# Substitutions in a minibinder against dTDP-4-dehydrorhamnose 3,5-epimerase

The target, dTDP-4-dehydrorhamnose 3,5-epimerase: MIFTELSVAGAFLIDLDPHADERGLFARAFCAREFAEHGLKDTFVQANFSHNIHRGTLRGLHYQRAPHAEVKLVRCARGALFDVVVDLRPDSPSYGRWAGAELSADNHCALYVPEGCAHGFETLVDDTDAFYLVSAFYASGAEAGMRWDDPQIAIDWPIYPPVLISPKDAAASLFKEYAP

The starting minibinder, 93 residues long: GSNLTPAEEAERRRYAVELSREYVRLLAEFAKKHERREGEGMPRAIDDRWDREVDEIAEIYARLMRDPNVPPAEAKRRMLRIIRLVREVIARM

In silico complex, binder last:
Amino acid sequence: MIFTELSVAGAFLIDLDPHADERGLFARAFCAREFAEHGLKDTFVQANFSHNIHRGTLRGLHYQRAPHAEVKLVRCARGALFDVVVDLRPDSPSYGRWAGAELSADNHCALYVPEGCAHGFETLVDDTDAFYLVSAFYASGAEAGMRWDDPQIAIDWPIYPPVLISPKDAAASLFKEYAP
Amino acid sequence: GSNLTPAEEAERRRYAVELSREYVRLLAEFAKKHERREGEGMPRAIDDRWDREVDEIAEIYARLMRDPNVPPAEAKRRMLRIIRLVREVIARM
Repeated sequence: MIFTELSVAGAFLIDLDPHADERGLFARAFCAREFAEHGLKDTFVQANFSHNIHRGTLRGLHYQRAPHAEVKLVRCARGALFDVVVDLRPDSPSYGRWAGAELSADNHCALYVPEGCAHGFETLVDDTDAFYLVSAFYASGAEAGMRWDDPQIAIDWPIYPPVLISPKDAAASLFKEYAP
Repeated sequence: GSNLTPAEEAERRRYAVELSREYVRLLAEFAKKHERREGEGMPRAIDDRWDREVDEIAEIYARLMRDPNVPPAEAKRRMLRIIRLVREVIARM
């Protein structure tokens, strides 16, 4: 796998290193040794799947609070989405910055989202499937959100405004409300 | 991929951004009122109707936003109707 650190510290775009023949490609999509060599979490406890009917579906931004903080390893199994990470770690050199990447069934890329970062995505085509691993179990009391259209973070979403967004995600807190 | 003139596309873009921001703001207002009513002891099962009504309106909005060929005046009229429908749901809660 090929690891490229993003502008959010500890967030990585992960490319496959495929072996191709007349049947298609074969590539390692996860390796605990390679992750550990890059200082990344190598243990995941749940996998989640979402099917998104409409292009321009926005989900996020979400994270879990300590002690239930989670790493996410996000892929697009069908279609394409713009995946976003926002750094909410006060002691981070990239605090209050965001990074994004296109994930698709065609590029096979993954985005590694560190603990303490908010995550979301916007679908680029109809019938887009997100598939992601998490390093901590879901904890309803620790669930938190950050506003998708926060004016300080200023995420450059590819489809603006979104075609679909849940009322809960639309009502998420602004970044200013988290900062001391 | 639109049959609209450049002037029509620019006009539609202005209205789409302005009115869609108001629509998303109303979704946020709905979420806050729904959560607040729950905090005041309202049974969740009784309020499932409001979620279904908002979901139906969201589908109408999604269909409109996906159609590149709706003329600006028609798109504006439909957006204003969508906004009114969400406001009416919130008012009945």

The site is mostly loop and largely nonpolar. Binder helix 1 lies against target Trp148, Pro161 and Ile165 and a helical patch comprising Pro167, Ala170 and Ala171. Binder helix 2 covers target Pro162 through Leu164 and makes polar contacts with His54 and Asp126.

All structures and shifts in binding here are computed, and none has been checked by experiment. Every substitution is in the binder, and each variant is compared with the baseline, meaning the best design so far.

## Tyrosine 61 to arginine, arginine 66 to glutamate

After changing tyrosine 61 to arginine and arginine 66 to glutamate, predicted affinity is lower. In the baseline, Tyr61 hydrogen-bonds to the backbone of target Pro162, while Arg66 hydrogen-bonds to target His54 and forms a salt bridge with Asp126. Glutamate might repel that aspartate, but the variant has no reliable bound structure, and this pair alone cannot assign blame.

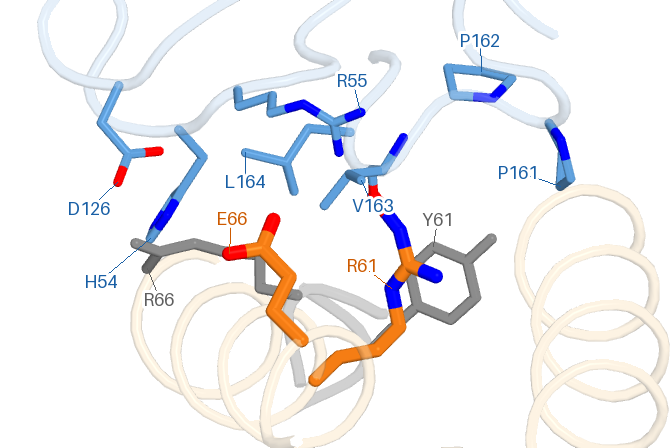
Tyrosine 61 to arginine and arginine 66 to glutamate, with old side chains gray, new ones orange, and target residues including His54, Asp126 and Pro162 blue. The close-ups each come from a single predicted structure, whose polar contacts are dashed; a bond that most other predictions lack is treated as absent in the text.

## Tyrosine 61 to valine

On this prediction, tyrosine 61 to valine would make binding weaker. Besides its hydrogen bond, the tyrosine rests against target Val163. The variant's placement is uncertain, but valine is short and has no side-chain donor, so it presumably loses the link to the target backbone.

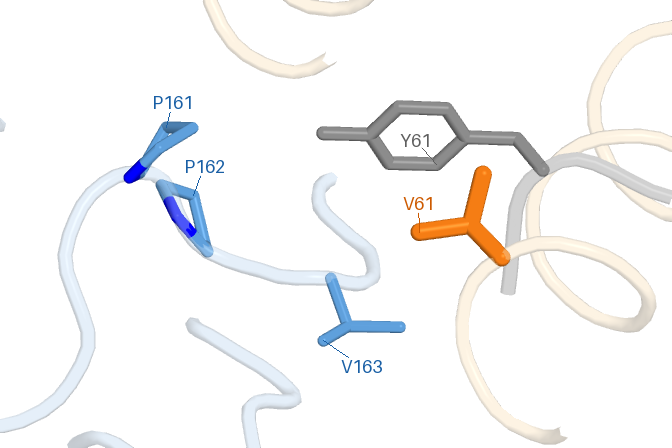
Tyrosine 61 to valine, beside target Pro161, Pro162 and Val163.

## Tyrosine 61 to threonine

Seemingly, the tyrosine 61 to threonine variant has lower computed affinity than the baseline. Threonine keeps a hydroxyl, but probably holds it too close to the helix to reach target Pro162. There is no dependable pose to confirm that.

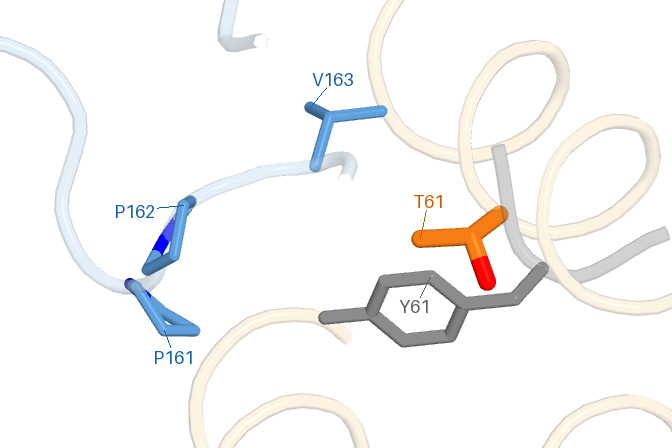
Threonine replacing tyrosine 61, near target Pro161, Pro162 and Val163.

## Leucine 27 to tyrosine, lysine 32 to glutamine

Let's talk about leucine 27 to tyrosine with lysine 32 to glutamine. The pair hurts predicted binding. Binder Leu27 sits against target Pro167, whereas Lys32 only grazes target Ala171. The new contacts are unresolved, though the more closely packed leucine seems the likelier source of the loss.

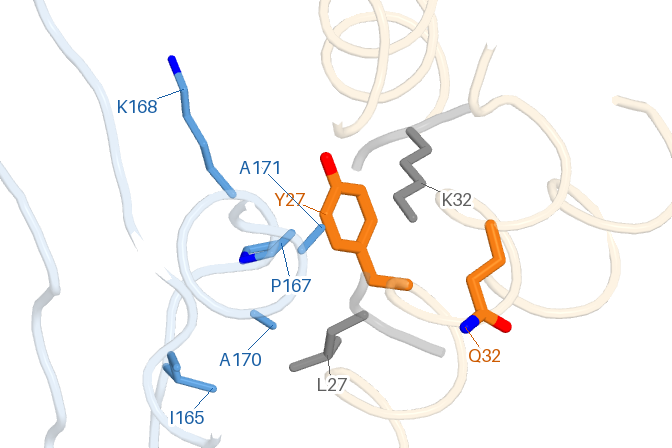
Leucine 27 to tyrosine and lysine 32 to glutamine, near target Pro167 and Ala171.

## Methionine 65 to phenylalanine

After changing methionine 65 to phenylalanine, modelled affinity drops. Flexible methionine lies against target Val163, and a rigid ring may fit less well around that branched side chain. The variant cannot be placed with confidence, so this remains an inference.

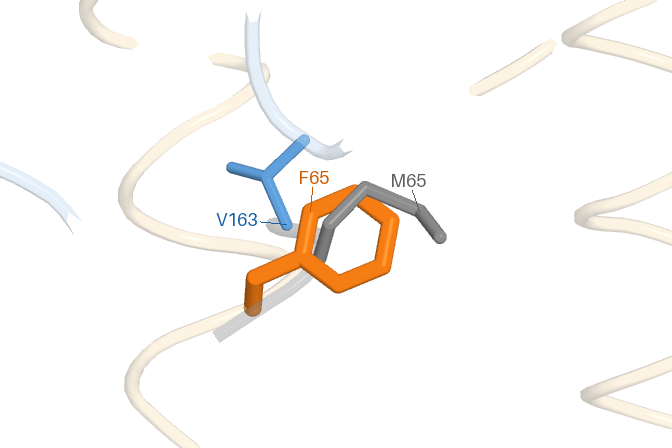
Methionine 65 to phenylalanine, overlaid on the baseline pose beside target Val163.

## Leucine 27 to lysine

On this prediction, leucine 27 to lysine would weaken binding. No trustworthy complex emerges, but the leucine's partner, target Pro167, offers nothing to compensate for burying a charge.

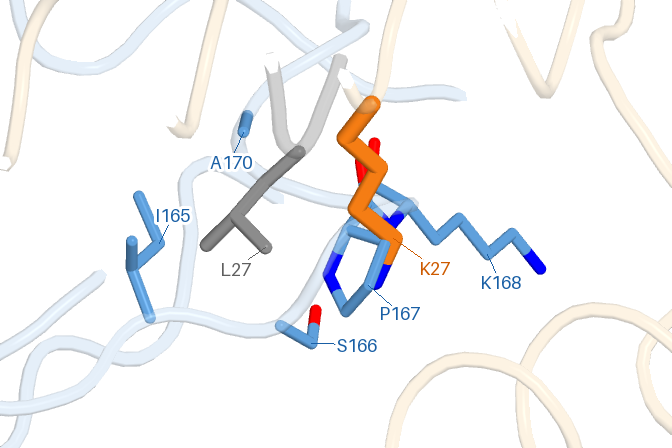
Leucine 27 to lysine, overlaid on the baseline pose near target Ile165, Pro167 and Lys168.

## Serine 20 to leucine

The serine 20 to leucine variant seems to have lower predicted affinity than the baseline. The small serine fits against target Pro161. Leucine would suit proline chemically, so crowding is a plausible explanation, although its actual position is unsettled.

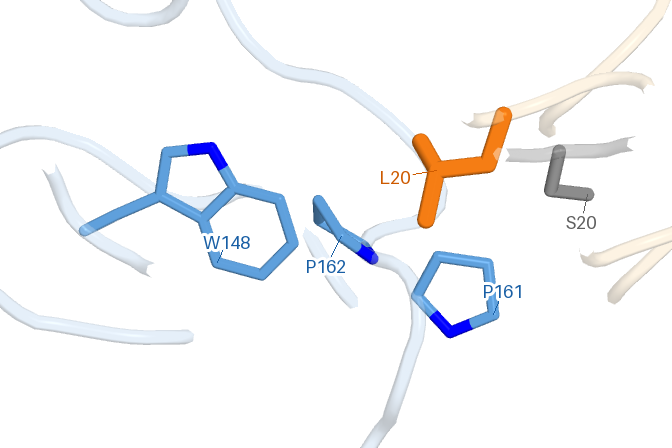
Serine 20 to leucine, superimposed on the baseline pose with target Trp148, Pro161 and Pro162.

## Leucine 27 to tyrosine

Let's take leucine 27 to tyrosine alone. It hurts computed binding even with binder Lys32 intact. The bound arrangement is again uncertain, but the surface at target Pro167 appears to prefer an aliphatic side chain to a larger ring with a polar tip.

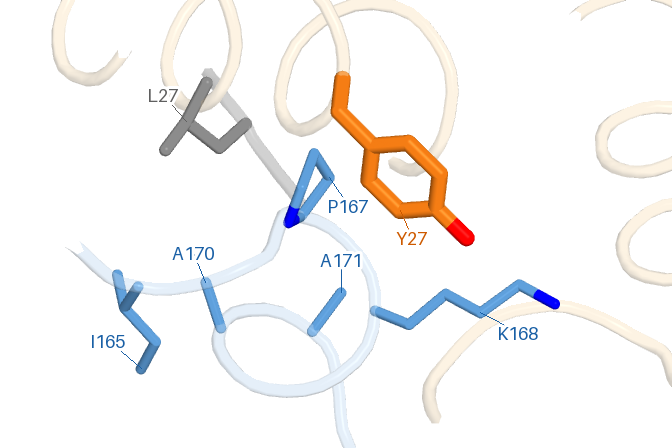
Leucine 27 to tyrosine, with target Ile165, Pro167 and Ala170.

## Lysine 32 to phenylalanine, alanine 62 to tryptophan

After changing lysine 32 to phenylalanine and alanine 62 to tryptophan, expected affinity is lower. Binder Lys32 is peripheral, but Ala62 nestles against target His54 and Leu164, where tryptophan may not fit. Without a reliable structure or separate variants, neither substitution can be singled out.

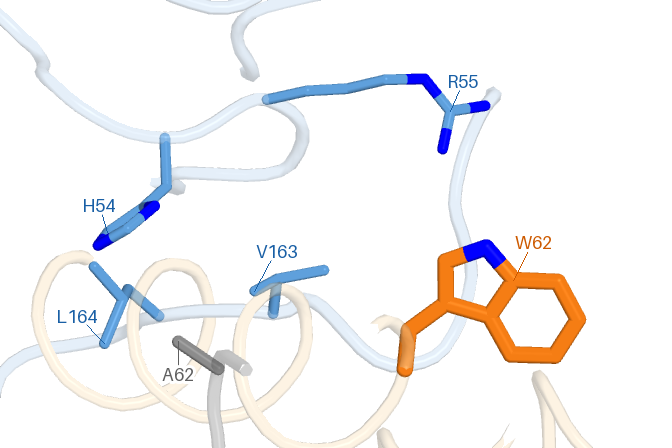
Alanine 62 to tryptophan, overlaid on the baseline pose by target His54 and Leu164.

## Tyrosine 61 to arginine

On this prediction, tyrosine 61 to arginine alone would make binding much stronger. Where tyrosine hydrogen-bonds to the target backbone at Pro162, arginine does so at Pro162 and Val163. Its long reach and donor-rich tip probably suit the loop's carbonyls, offering what valine and threonine cannot.

Binder Met65 also gains packing against target Pro161, and Arg66 against target Val163, while Val24 loses touch with target Ile165. This variant replaces the starting design as the baseline. It also implicates glutamate 66 in the earlier paired loss.

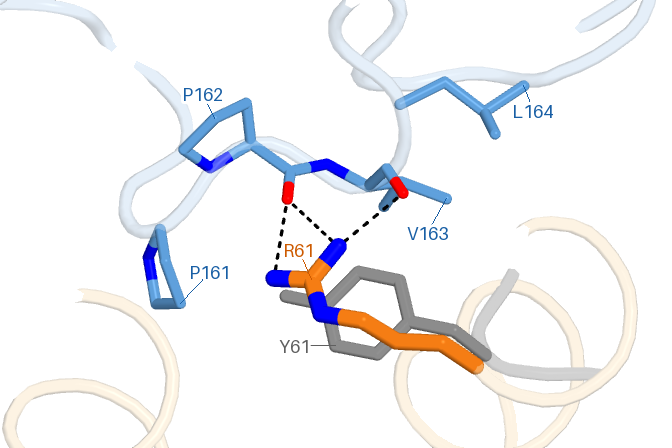
Tyrosine 61 to arginine, alongside target Pro161 through Leu164.

## Valine 24 to isoleucine

Seemingly, the valine 24 to isoleucine variant has higher predicted affinity than the baseline. There, valine touches target Trp148 and Ala170. Isoleucine keeps Trp148 and trades Ala170 for Pro162 and Ile165, suggesting that its extra carbon fills this hydrophobic space better. Ile24 joins Arg61 in the baseline.

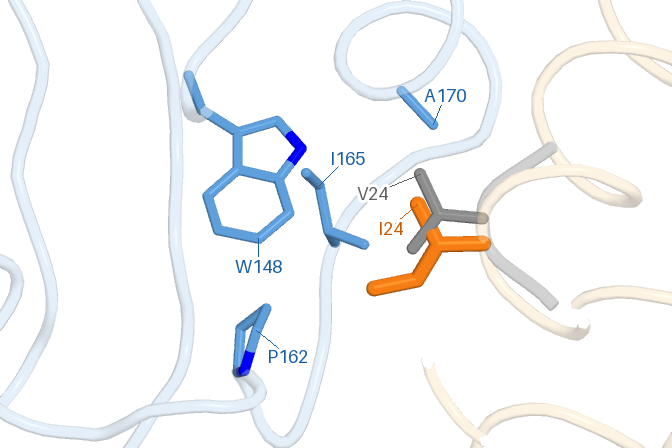
Valine 24 to isoleucine, among target Trp148, Pro162, Ile165 and Ala170.

## Glycine 41 to leucine

Let's talk about glycine 41 to leucine. It leaves modelled binding about the same. Neither residue makes lasting contact with the target from this binder loop, so the added hydrophobic surface apparently has no partner. The baseline keeps glycine.

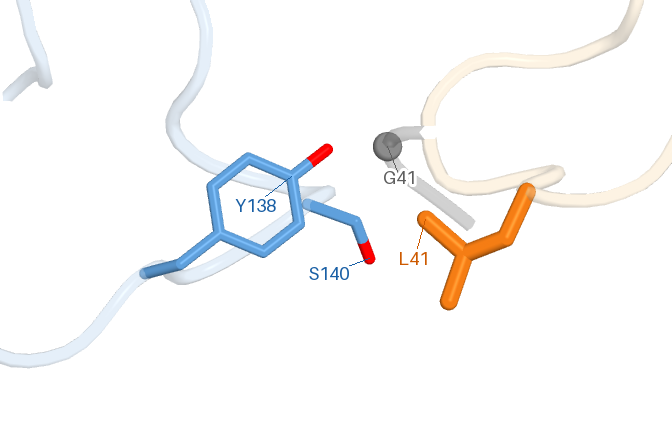
Glycine 41 to leucine, with the old binder overlaid on the new pose and target Tyr138 and Ser140 shown.

## Isoleucine 24 to arginine, glutamate 38 to glutamine

After changing isoleucine 24 to arginine and glutamate 38 to glutamine, predicted affinity is far lower. Binder Glu38 has no persistent target contact, while Ile24 sits among target Trp148, Pro162 and Ile165. A bulky, charged group in that cluster is the likelier cause, but it is not tested alone and no convincing pose results. Neither substitution is kept.

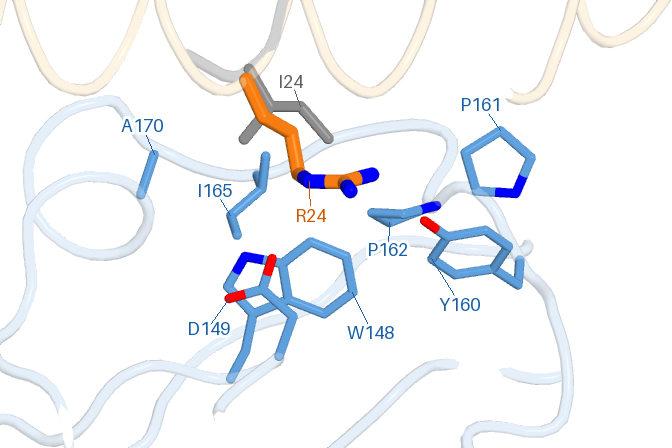
Isoleucine 24 to arginine, superimposed on the baseline pose with target Trp148, Pro162 and Ile165.

## Serine 20 to tyrosine, arginine 21 to valine

On this prediction, serine 20 to tyrosine with arginine 21 to valine would make binding weaker. Tyrosine retains target Pro161 and adds Trp148 and Pro162, but binder Ile24 exchanges target Pro162 for Ala170. Valine loses the arginine's glancing contact with target Tyr160.

The ring may compete with Ile24 for space, consistent with the leucine result at position 20, though position 21 could also contribute. The baseline stands.

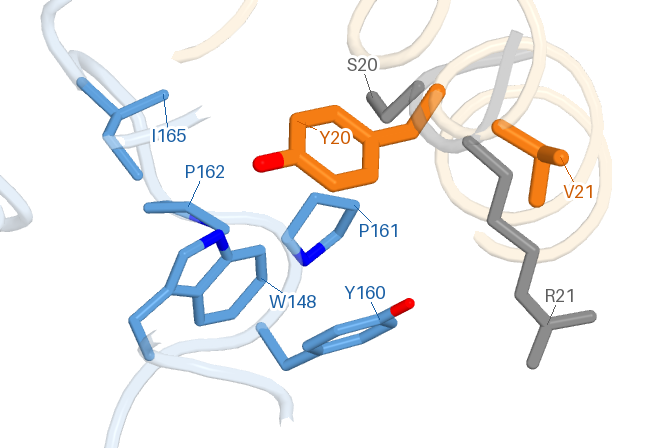
Serine 20 to tyrosine and arginine 21 to valine, near target Trp148, Tyr160, Pro161 and Pro162.

## Arginine 66 to leucine, alanine 75 to phenylalanine

The variant with arginine 66 to leucine and alanine 75 to phenylalanine appears to have higher computed affinity. Leucine gives up the hydrogen bond to target His54 and the salt bridge to Asp126, and lies against His54, Arg55 and Val163. Binder Leu27 gains packing with target Ile165, as does Glu59 with target His54.

Nonpolar packing, without a positive charge beside target Arg55, may outweigh the lost polar bonds. Phe75, on binder helix 3, has no stable target contact, but an indirect contribution cannot be excluded. Both substitutions are carried forward.

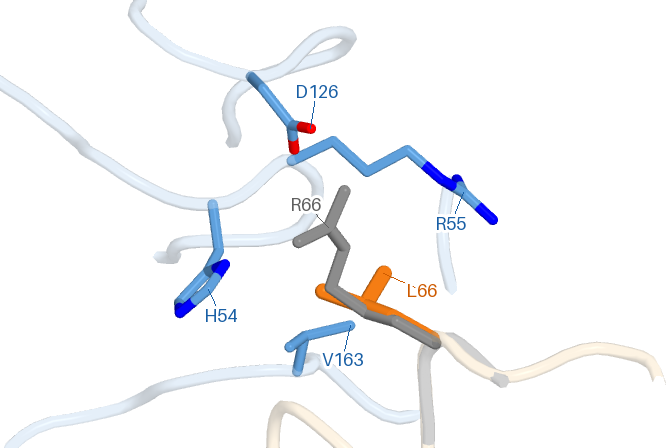
Arginine 66 to leucine, with target His54, Arg55, Asp126 and Val163.

## Alanine 16 to serine, aspartate 47 to leucine

Let's look at alanine 16 to serine with aspartate 47 to leucine. Together they help predicted binding. Position 16 only brushes target Pro161 before and after, and position 47, on helix 2, has no consistent target partner in either form. The contacts do not explain the gain, but both substitutions enter the baseline.

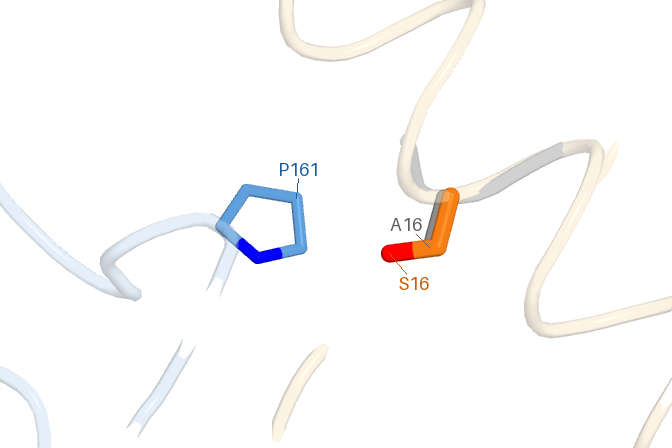
Alanine 16 to serine, next to target Pro161.

## Arginine 13 to valine, leucine 27 to arginine

After changing arginine 13 to valine and leucine 27 to arginine, modelled affinity is far lower. In the baseline, Arg13 hydrogen-bonds to the backbone of target Tyr160, and Leu27 covers target Ile165 and Pro167. The variant docks differently, with Val13 against target Arg55 and Ile159, and Arg27 scarcely reaching target Asp156. Losing these anchors together probably dislodges helix 1. Neither substitution is kept.

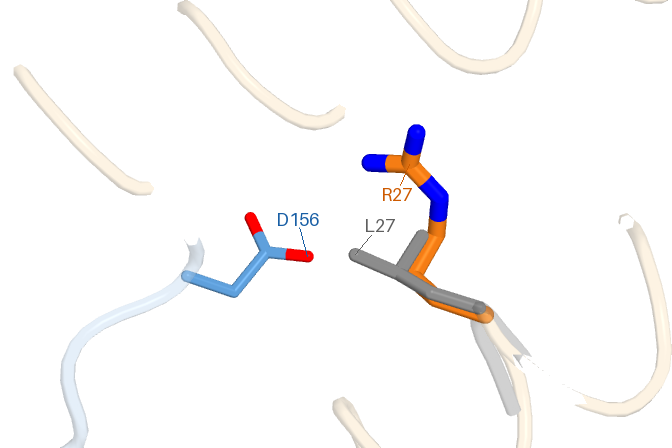
Leucine 27 to arginine near target Asp156, with the old binder overlaid on the new pose.

## The resulting design and what the target wants

The best design combines alanine 16 to serine, valine 24 to isoleucine, aspartate 47 to leucine, tyrosine 61 to arginine, arginine 66 to leucine and alanine 75 to phenylalanine. It is predicted to bind far better than the start, with a confidently modelled interface.

Its sequence: GSNLTPAEEAERRRYSVELSREYIRLLAEFAKKHERREGEGMPRAILDRWDREVDEIAEIRARLMLDPNVPPAEFKRRMLRIIRLVREVIARM

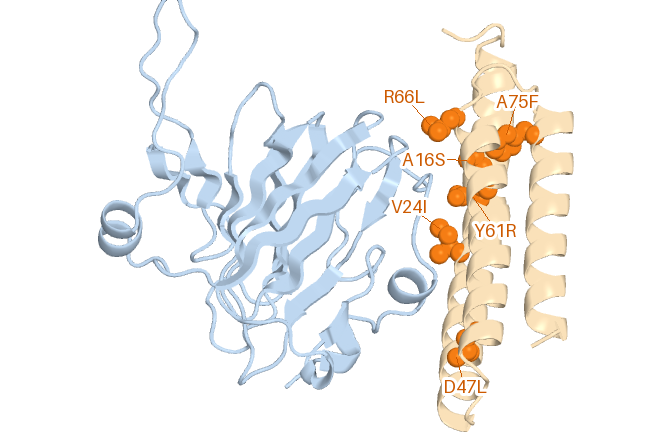
The whole final complex, with the target pale blue, the binder pale orange and side chains that differ from the start as orange spheres.

The predictions favor close nonpolar packing combined with hydrogen bonds to the target's loop backbone. On helix 2, the clearest preference is arginine at 61, reaching target Pro162 and Val163. Around it, the favored design has Glu59 bonded to target His54, a small Ala62, a flexible Met65 and a nonpolar Leu66, the last tested only in a pair.

On helix 1, they favor isoleucine at 24 against target Trp148 and leucine at 27 against target Pro167. Binder Arg13, Val17 and a small Ser20 meet target Tyr160 and Pro161, while binder Ala28, Phe30 and Ala31 cover the helical patch.

They disfavor short side chains at 61, charge or tyrosine at 27, bulk at 20, phenylalanine at 65 and glutamate at 66. Paired variants also suggest avoiding arginine at 24 and tryptophan at 62.